# Side-chain substitutions in a minibinder against a Brassica MD-2-related protein

The target, an MD-2-related lipid-recognition domain-containing protein from Brassica, or possibly one domain of it: MTCHILPAALGLGTFVNFTNCRVSYPYRRVNVTSIWIDPYPLPLREINRIKITAETNYNITLGKMILNTFSVPLVLNPVHDEFHLCRDHTVTTCPVTAGPMVINIPVVINGADHYVREYFAEILLIEELINQTMCVTFRYLVRDPEFSTGILAA

The starting design, a 64-residue minibinder: MSKKEEVKRVIVGLLPKMMKEGTIQTYRELFIYLQSFLDSLAEYYGLDEDDKFEIKQEVAKELM

This is the structural model for those sequences.
């Protein structure tokens, strides 16, 4: 351990590239502007946060966030997680008023599948009366199990 | 055209239509339909599990 600080190698945050979902949905009321993951790659067996910044011209009172996670390659069963927009505190201010908004989605990667290091995520916002109003996809990396516990930092 | 390629061609022709018409609204639903069609068609054509796995990866790579 003769290295000085290794911030890039040990989980500094990153913006991830994302796209709007290819699947059809009737209304897009929430415009995602960035997705930030910190630390990156994601450590295993810890609660991590995916931070989404977005804008909307609408007030949003009732809804849910959905996170669907797929291994890359598709060797594991997909994982489906649902969060109440307000009760689960996925948005920083609830109800959402028109303007900028911040969404925090918790994720825990188990690590039981040590060979899987890349995932494909689909995050949706379902408004109670409108249905899908936000849908984005992106890929992310997780740390190797041997390095996930900060062995090198010790 | 091999039986494996025929199954893949049917699936990649059908799933995008279902996505466009709104029958499939999420990638989770896409996965569910992919698995169902793959199981049915593989049984009909007598494909083994290695063929099914390969088709699944190729379809996922193309559509996801």
């Amino acid at each position: 351990m003769t290295c000085h600080i290794l911030p890039a190698a040990l989980g500094l945050g990153t913006f991830v590239n994302f796209t709007n979902c290819r699947v059809s949905y009737p209304y897009r009321r929430v415009n995602v502007t960035s997705i930030w993951i910190d630390p990156y790659p994601l450590p295993l067996r810890e609660i991590n946060r995916i931070k989404i910044t977005a804008e909307t011209n609408y007030n949003i009172t009732l809804g849910k966030m959905i996170l669907n996670t797929f291994s890359v390659p598709l060797v594991l069963n997909p994982v489906h997680d649902e969060f109440h927009l307000c009760r689960d505190h996925t948005v920083t201010t609830c109800p959402v008023t028109a303007g900028p908004m911040v969404i925090n989605i918790p994720v825990v990667i188990n690590g039981a599948d040590h060979y899987v290091r890349e995932y494909f995520a689909e995050i949706l916002l379902i408004e109670e009366l409108i249905n899908q109003t936000m849908c984005v996809t992106f890929r992310y990396l997780v740390r190797d199990p041997e390095f996930s516990t900060g062995i090198l930092a010790a | 055209m091999s039986k494996k390629e025929e199954v893949k061609r049917v699936i990649v022709g059908l799933l995008p239509k279902m996505m466009k018409e709104g029958t499939i609204q999420t990638y989770r639903e896409l996965f569910i339909y992919l698995q169902s069609f793959l199981d049915s068609l593989a049984e009909y054509y007598g494909l083994d599990e290695d063929d099914k796995f390969e088709i699944k990866q190729e379809v996922a790579k193309e559509l996801m």

Let's begin with the site. The target's strands present the aromatic rings of Phe70 and Phe120 among Asn68, His80, Glu122, Leu124, Gln132, Thr137 and Arg139. Its loops supply Val23, Ser24 and a hydrophobic stretch made of Pro73, Leu74, Val75 and Pro78. The binder faces this surface with its second and third helices, the loop before helix 2, and its C-terminal end.

Every structure and binding effect we discuss here is inferred by computation, and none has been observed experimentally. Each trial makes one substitution in the best design so far, which we call the reference, and is judged against it.

## M64H

We start at the binder's C terminus, where Met64 lies against the target's Phe70 and Phe120, and substitute histidine. Computed binding goes down sharply, and the variant has no reliable placement on the target. A short, polar imidazole is probably a poor substitute for a flexible, greasy chain beside two phenyl rings.

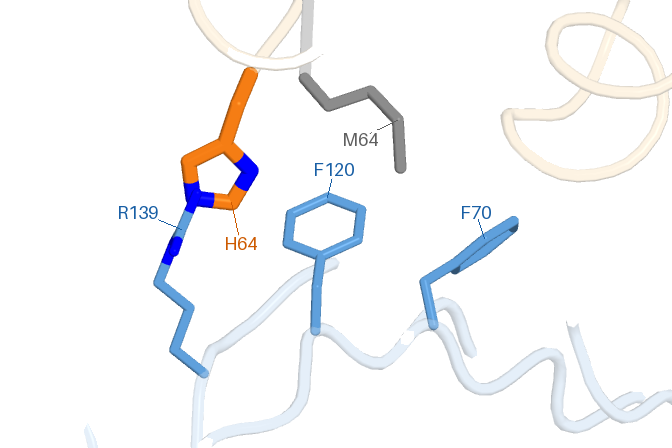
M64H laid onto the reference pose near target Phe70, Phe120 and Arg139, with the old side chain gray, the new one orange and the target's residues blue. Throughout, dashed lines are the polar contacts of just the one model drawn; the text goes by what most predictions agree on, which may be fewer bonds.

## F31M

Phe31, on the binder's helix 2, rests against the target's Leu74 and Pro78. With methionine here, the predicted effect is strongly negative. Met31 still reaches Leu74 and picks up Phe70, but lets go of Pro78. Both residues are hydrophobic, so the difference likely lies in shape: a broad, rigid ring may cover this loop better than a thin chain can.

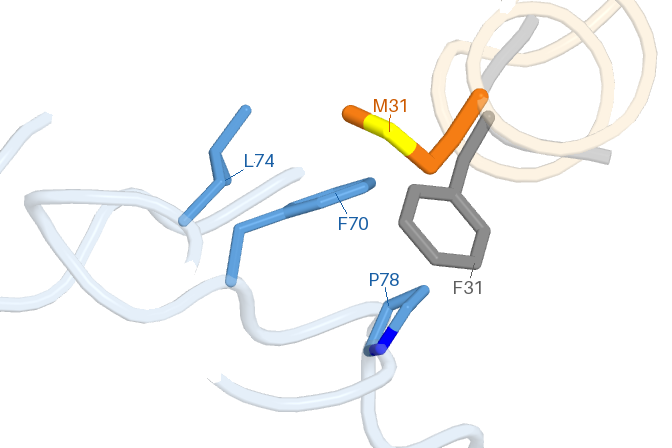
F31M with target Phe70, Leu74 and Pro78.

## E62I

Next comes binder Glu62, on helix 3, which has no lasting contact with the target. Changing it to isoleucine leaves computed binding about where it was. Ile62 stays clear of the target too, so the charge seems dispensable and the added hydrophobic surface finds no partner. We keep the glutamate.

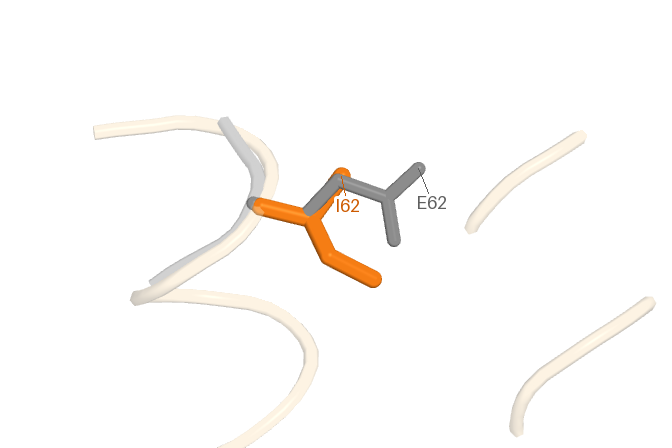
E62I, with no target residue near enough to draw.

## Q57I

Binder Gln57, also on helix 3, leans on the target's Leu74 and hydrogen-bonds to its backbone. Isoleucine in its place is predicted to destabilize the complex severely. No trustworthy pose emerges. Isoleucine may look like a natural neighbor for leucine, but its side chain cannot hydrogen-bond, which plausibly leaves the loop's backbone without a partner.

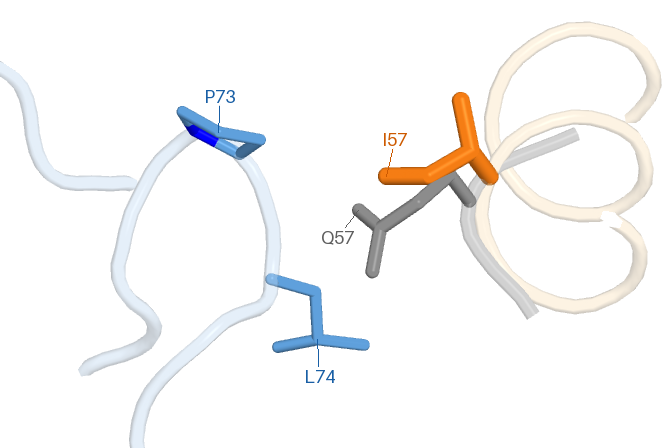
Q57I superimposed on the reference pose, beside target Pro73 and Leu74.

## E62W

We return to the binder's Glu62, which stands apart from the target, and try tryptophan. This substitution is expected to hurt a great deal, and the model cannot settle on a binding arrangement. Since isoleucine is tolerated, losing the charge is an unlikely cause. The indole's bulk may be the trouble, though the contacts offer no explanation.

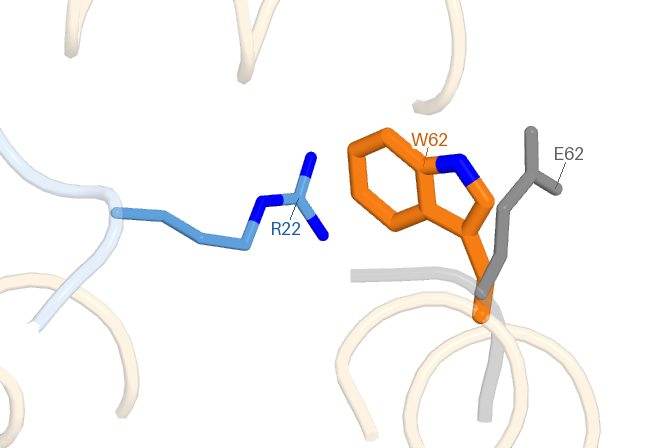
E62W overlaid on the reference pose, with target Arg22.

## I24L

Ile24, in the binder's loop before helix 2, only grazes the target's Val23. Here it becomes its isomer, leucine, and computed binding goes down steeply. Leu24 has no persistent target contact, although hydrogen bonds appear from binder Arg28 to target His80 and from the binder's Met64 backbone to target Arg139. These changes hardly account for such a loss. Perhaps isoleucine's branching helps shape the loop.

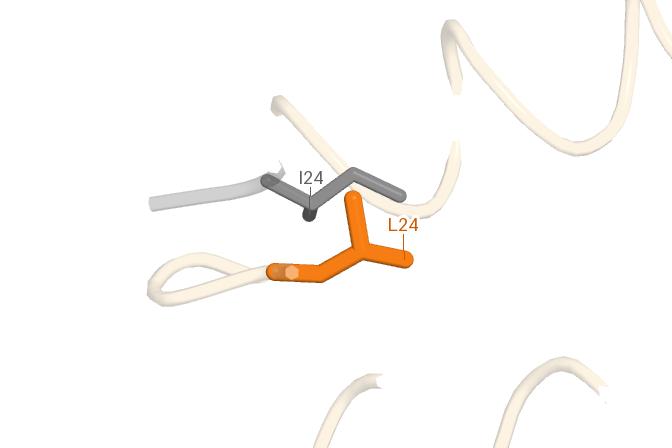
I24L, with no target residue within drawing range.

## T26W

In the same loop, binder Thr26 sits against the target's Leu124. The trial puts tryptophan there. The predicted effect is negative and large, with no dependable pose to inspect. Threonine is compact and often caps the start of a helix, so an indole could either crowd the target or unsettle the entrance to helix 2.

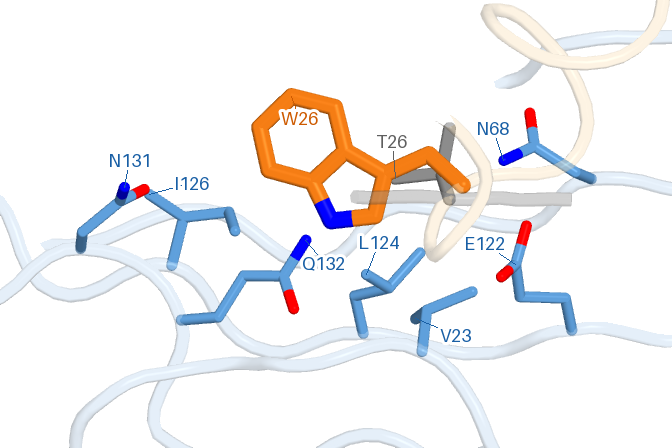
T26W placed on the reference pose among target Val23, Asn68, Glu122, Leu124, Ile126, Asn131 and Gln132.

## Q25L

The binder's Gln25 hydrogen-bonds through its backbone to the target's Gln132. When we substitute leucine, the predicted effect is neutral. Leu25 merely brushes the target's Val23 and Gln132, and the hydrogen bond is gone. Apparently this edge of the interface contributes little either way, and glutamine stays in the reference.

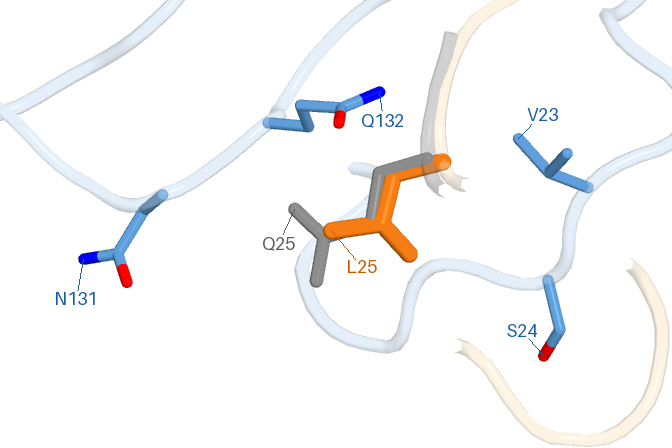
Q25L with target Val23, Ser24, Asn131 and Gln132.

## L63V

At the end of helix 3, the backbone of binder Leu63 hydrogen-bonds to the target's Arg22. Shortening the residue to valine is expected to hurt. Val63 loses steady contact with the target, and binder Phe31 trades target Pro78 for Phe70. Binder Arg28 gains a hydrogen bond to target His80, as does the binder's Met64 backbone to target Arg139, without making up the deficit. Valine is less suited to helices than leucine and may shift this end of the chain.

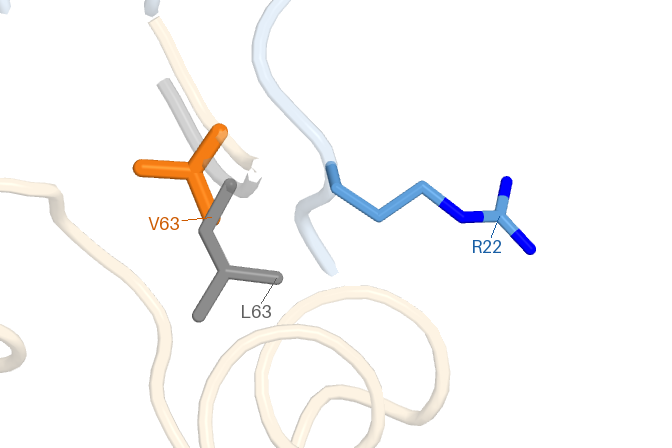
L63V beside target Arg22.

## Q57E

Now consider glutamate in place of binder Gln57, the residue that touches target Leu74 and bonds to its backbone. Computed binding is essentially unchanged. Glu57 keeps a hydrogen bond to that backbone and now lies against target Pro73. Elsewhere, binder Tyr27 bonds to the target's Arg22 backbone, and binder Phe31 reaches target Phe70. Taken with isoleucine, this suggests that the position needs a polar tip of about this reach. Gln57 remains in the reference.

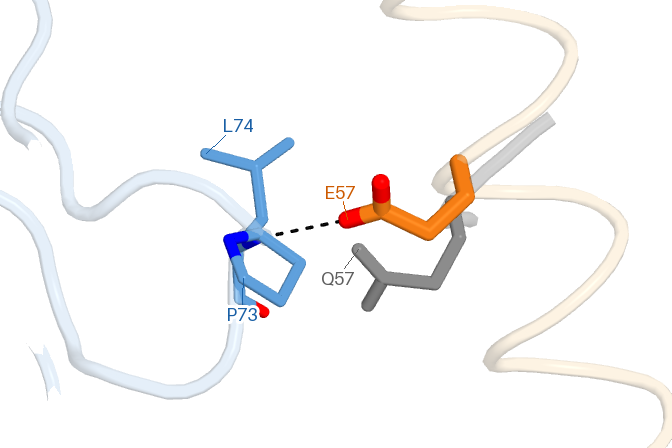
Q57E with target Pro73 and Leu74.

## L63F

Binder Leu63, with its backbone bond to target Arg22, is replaced this time by phenylalanine. The complex is predicted to be strongly destabilized. Phe63 makes only glancing contact with Arg22. Both a smaller and a larger side chain thus lose the hydrogen bond, which hints that leucine's shape helps position the end of the helix.

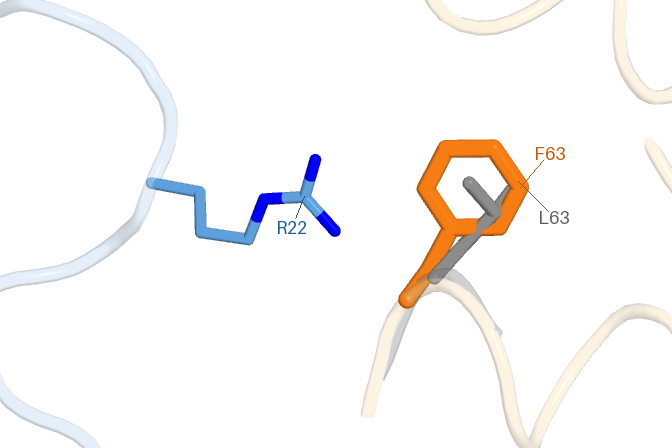
L63F next to target Arg22.

## R28H

Arg28, on the binder's helix 2, lies along the target's Asn68 and His80, and its backbone hydrogen-bonds to target Glu122. With histidine, computed binding goes down. His28 keeps Asn68 and gains Pro78, but loses both His80 and the backbone bond. A stiff, polar ring may fit this spot less well than the aliphatic stem of arginine.

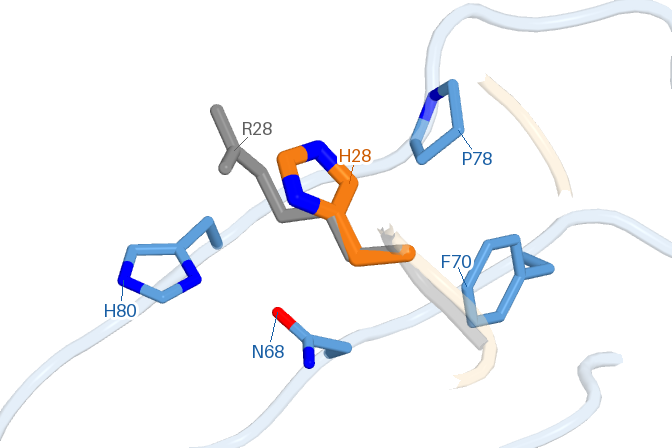
R28H with target Asn68, Phe70, Pro78 and His80.

## Y27E

Its neighbor, binder Tyr27, nestles among the target's Phe70, Phe120, Glu122 and Thr137, with a backbone hydrogen bond to Glu122. We substitute glutamate. The predicted effect is heavily negative, and the binder's position becomes uncertain. The likely cost is twofold: an aromatic ring leaves the phenylalanines, and a negative charge arrives beside the target's own glutamate.

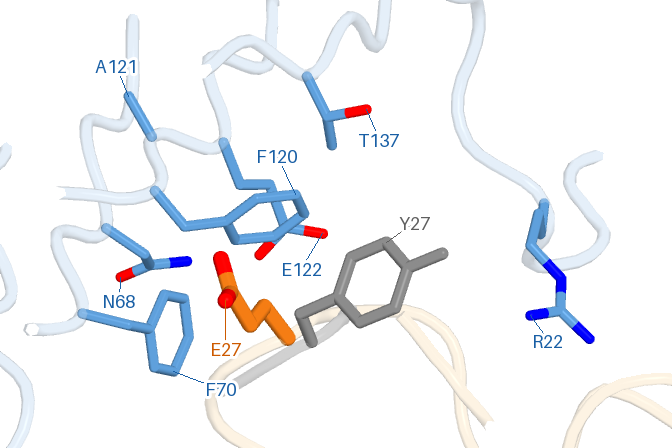
Y27E set onto the reference pose amid target Arg22, Asn68, Phe70, Phe120, Ala121, Glu122 and Thr137.

## M64W

Back at the C terminus, binder Met64 touches the target's Phe70 and Phe120, and now it becomes tryptophan. The substitution is predicted to stabilize the complex, and this variant becomes the reference. Trp64 keeps both phenylalanines, extends to target Leu74 and forms a backbone hydrogen bond to target Arg139. Binder Phe31 also gains contact with Phe70. The wide indole probably joins the target's aromatic patch and hydrophobic loop into one covered surface, a span that histidine's small ring could not manage.

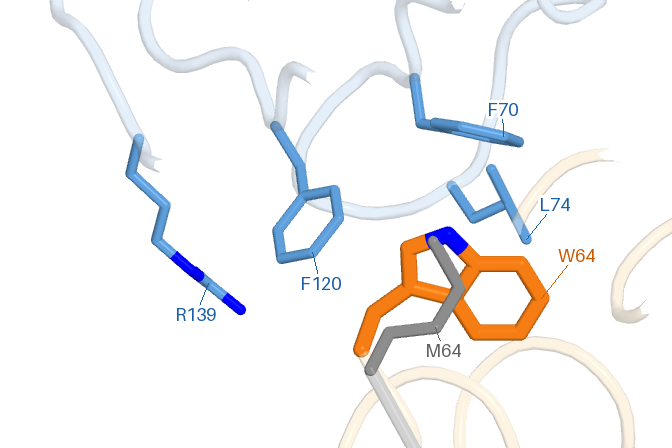
M64W with target Phe70, Leu74, Phe120 and Arg139.

## W64Y

The binder's Trp64 now contacts the target's Phe70, Leu74 and Phe120 and bonds through its backbone to Arg139. What happens with tyrosine? Computed binding goes down dramatically, leaving no credible pose. As with histidine, being aromatic appears insufficient. Tyrosine offers a narrower face and may push its hydroxyl into nonpolar surroundings.

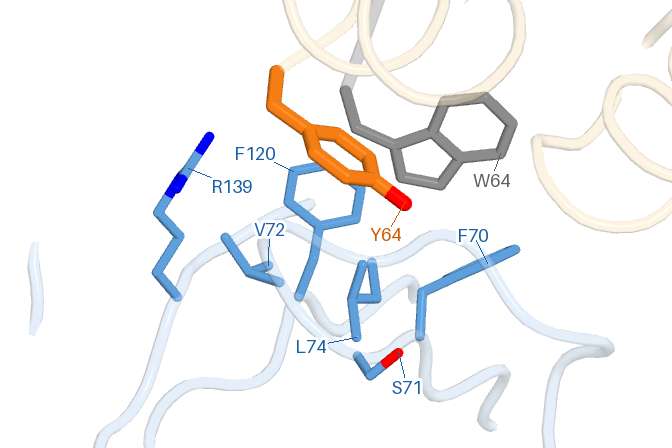
W64Y with target Phe70, Ser71, Val72, Leu74, Phe120 and Arg139.

## Q25R

In the current reference, binder Gln25 rests against the target's Val23. Arginine here is expected neither to help nor to hurt appreciably. Arg25 skims the target's Val23, Tyr25, Asn131 and Gln132 without engaging any firmly. With amide, hydrophobic and positively charged side chains all faring alike, the position seems permissive. We carry on with glutamine.

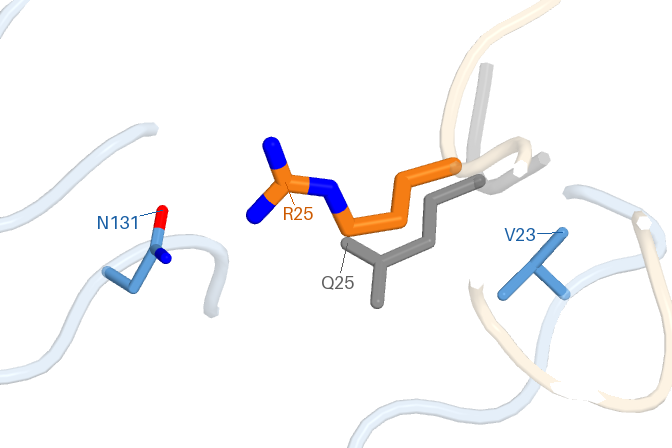
Q25R near target Val23 and Asn131.

## R28L

Binder Arg28 lies against the target's Asn68 and His80, and in this reference it hydrogen-bonds to His80 as well as, through its backbone, to Glu122. We substitute leucine. The predicted effect is positive, and Leu28 joins Trp64 in the new reference.

Leucine gives up both hydrogen bonds, yet touches the target's Asn68, Pro78 and His80 together, whereas histidine reached Pro78 at the expense of His80. A nonpolar side chain that fits closely seems worth more here than those bonds, perhaps partly because it has no charge to strip of water.

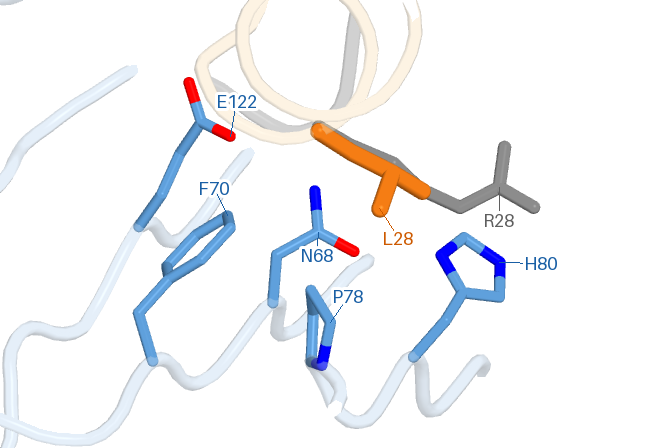
R28L with target Asn68, Phe70, Pro78, His80 and Glu122.

## W64L

Binder Trp64, which spans the target's Phe70, Leu74 and Phe120 and has a backbone bond to Arg139, is changed to leucine. This is expected to hurt badly, so tryptophan stays. Leu64 only lightly meets the target's Arg22, Leu74 and Phe120, losing Phe70 and the hydrogen bond, while binder Tyr27 gains contact with Arg22. Leucine is hydrophobic, but it probably lacks both methionine's reach and tryptophan's area.

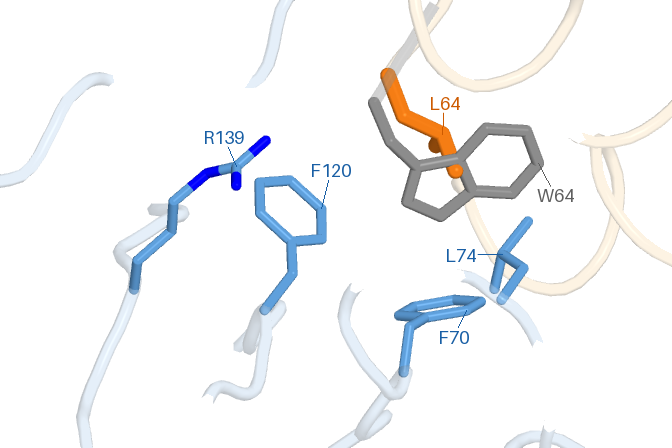
W64L with target Phe70, Leu74, Phe120 and Arg139.

## The resulting design

The best design overall carries M64W and R28L. Its computed binding is far above that of the start, and its interface is modelled with confidence.

Its sequence: MSKKEEVKRVIVGLLPKMMKEGTIQTYLELFIYLQSFLDSLAEYYGLDEDDKFEIKQEVAKELW

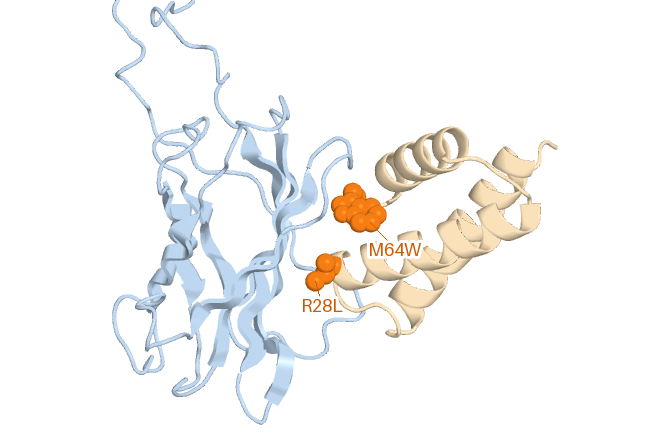
The whole final complex, with the target pale blue, the binder pale orange and the side chains that differ from the start as orange spheres.

## What this target wants from a binder

Above all, the predictions favor aromatic cover for the target's Phe70, Phe120 and Leu74. On the binder, that means Tyr27 against the strands, Phe31 reaching across to the loop, and Trp64 spanning both. Shape seems to matter as much as hydrophobicity: methionine at 31 is costly, and at 64 methionine is second best while histidine, tyrosine and leucine all fare poorly. Glutamate at 27 is also strongly disfavored.

At binder position 28, they favor nonpolar leucine against the target's Asn68, Pro78 and His80, ahead of arginine and histidine. At 57, they favor glutamine or glutamate, which hydrogen-bond to the target's Leu74 backbone, over isoleucine. Binder Phe53 meets target Val75, and binder Lys56 and Ala60 flank target Leu74, though no trial tests them.

Around the edges, the predictions favor keeping the binder's Ile24, Thr26 and Leu63, since even a lightly engaged residue can be sensitive to shape. Position 25 accepts varied chemistry and 62 accepts isoleucine, neither with a predicted gain. Tryptophan is best avoided at 26 and 62; its bulk is favored at 64, where a broad hydrophobic surface on the target lies ready to meet it.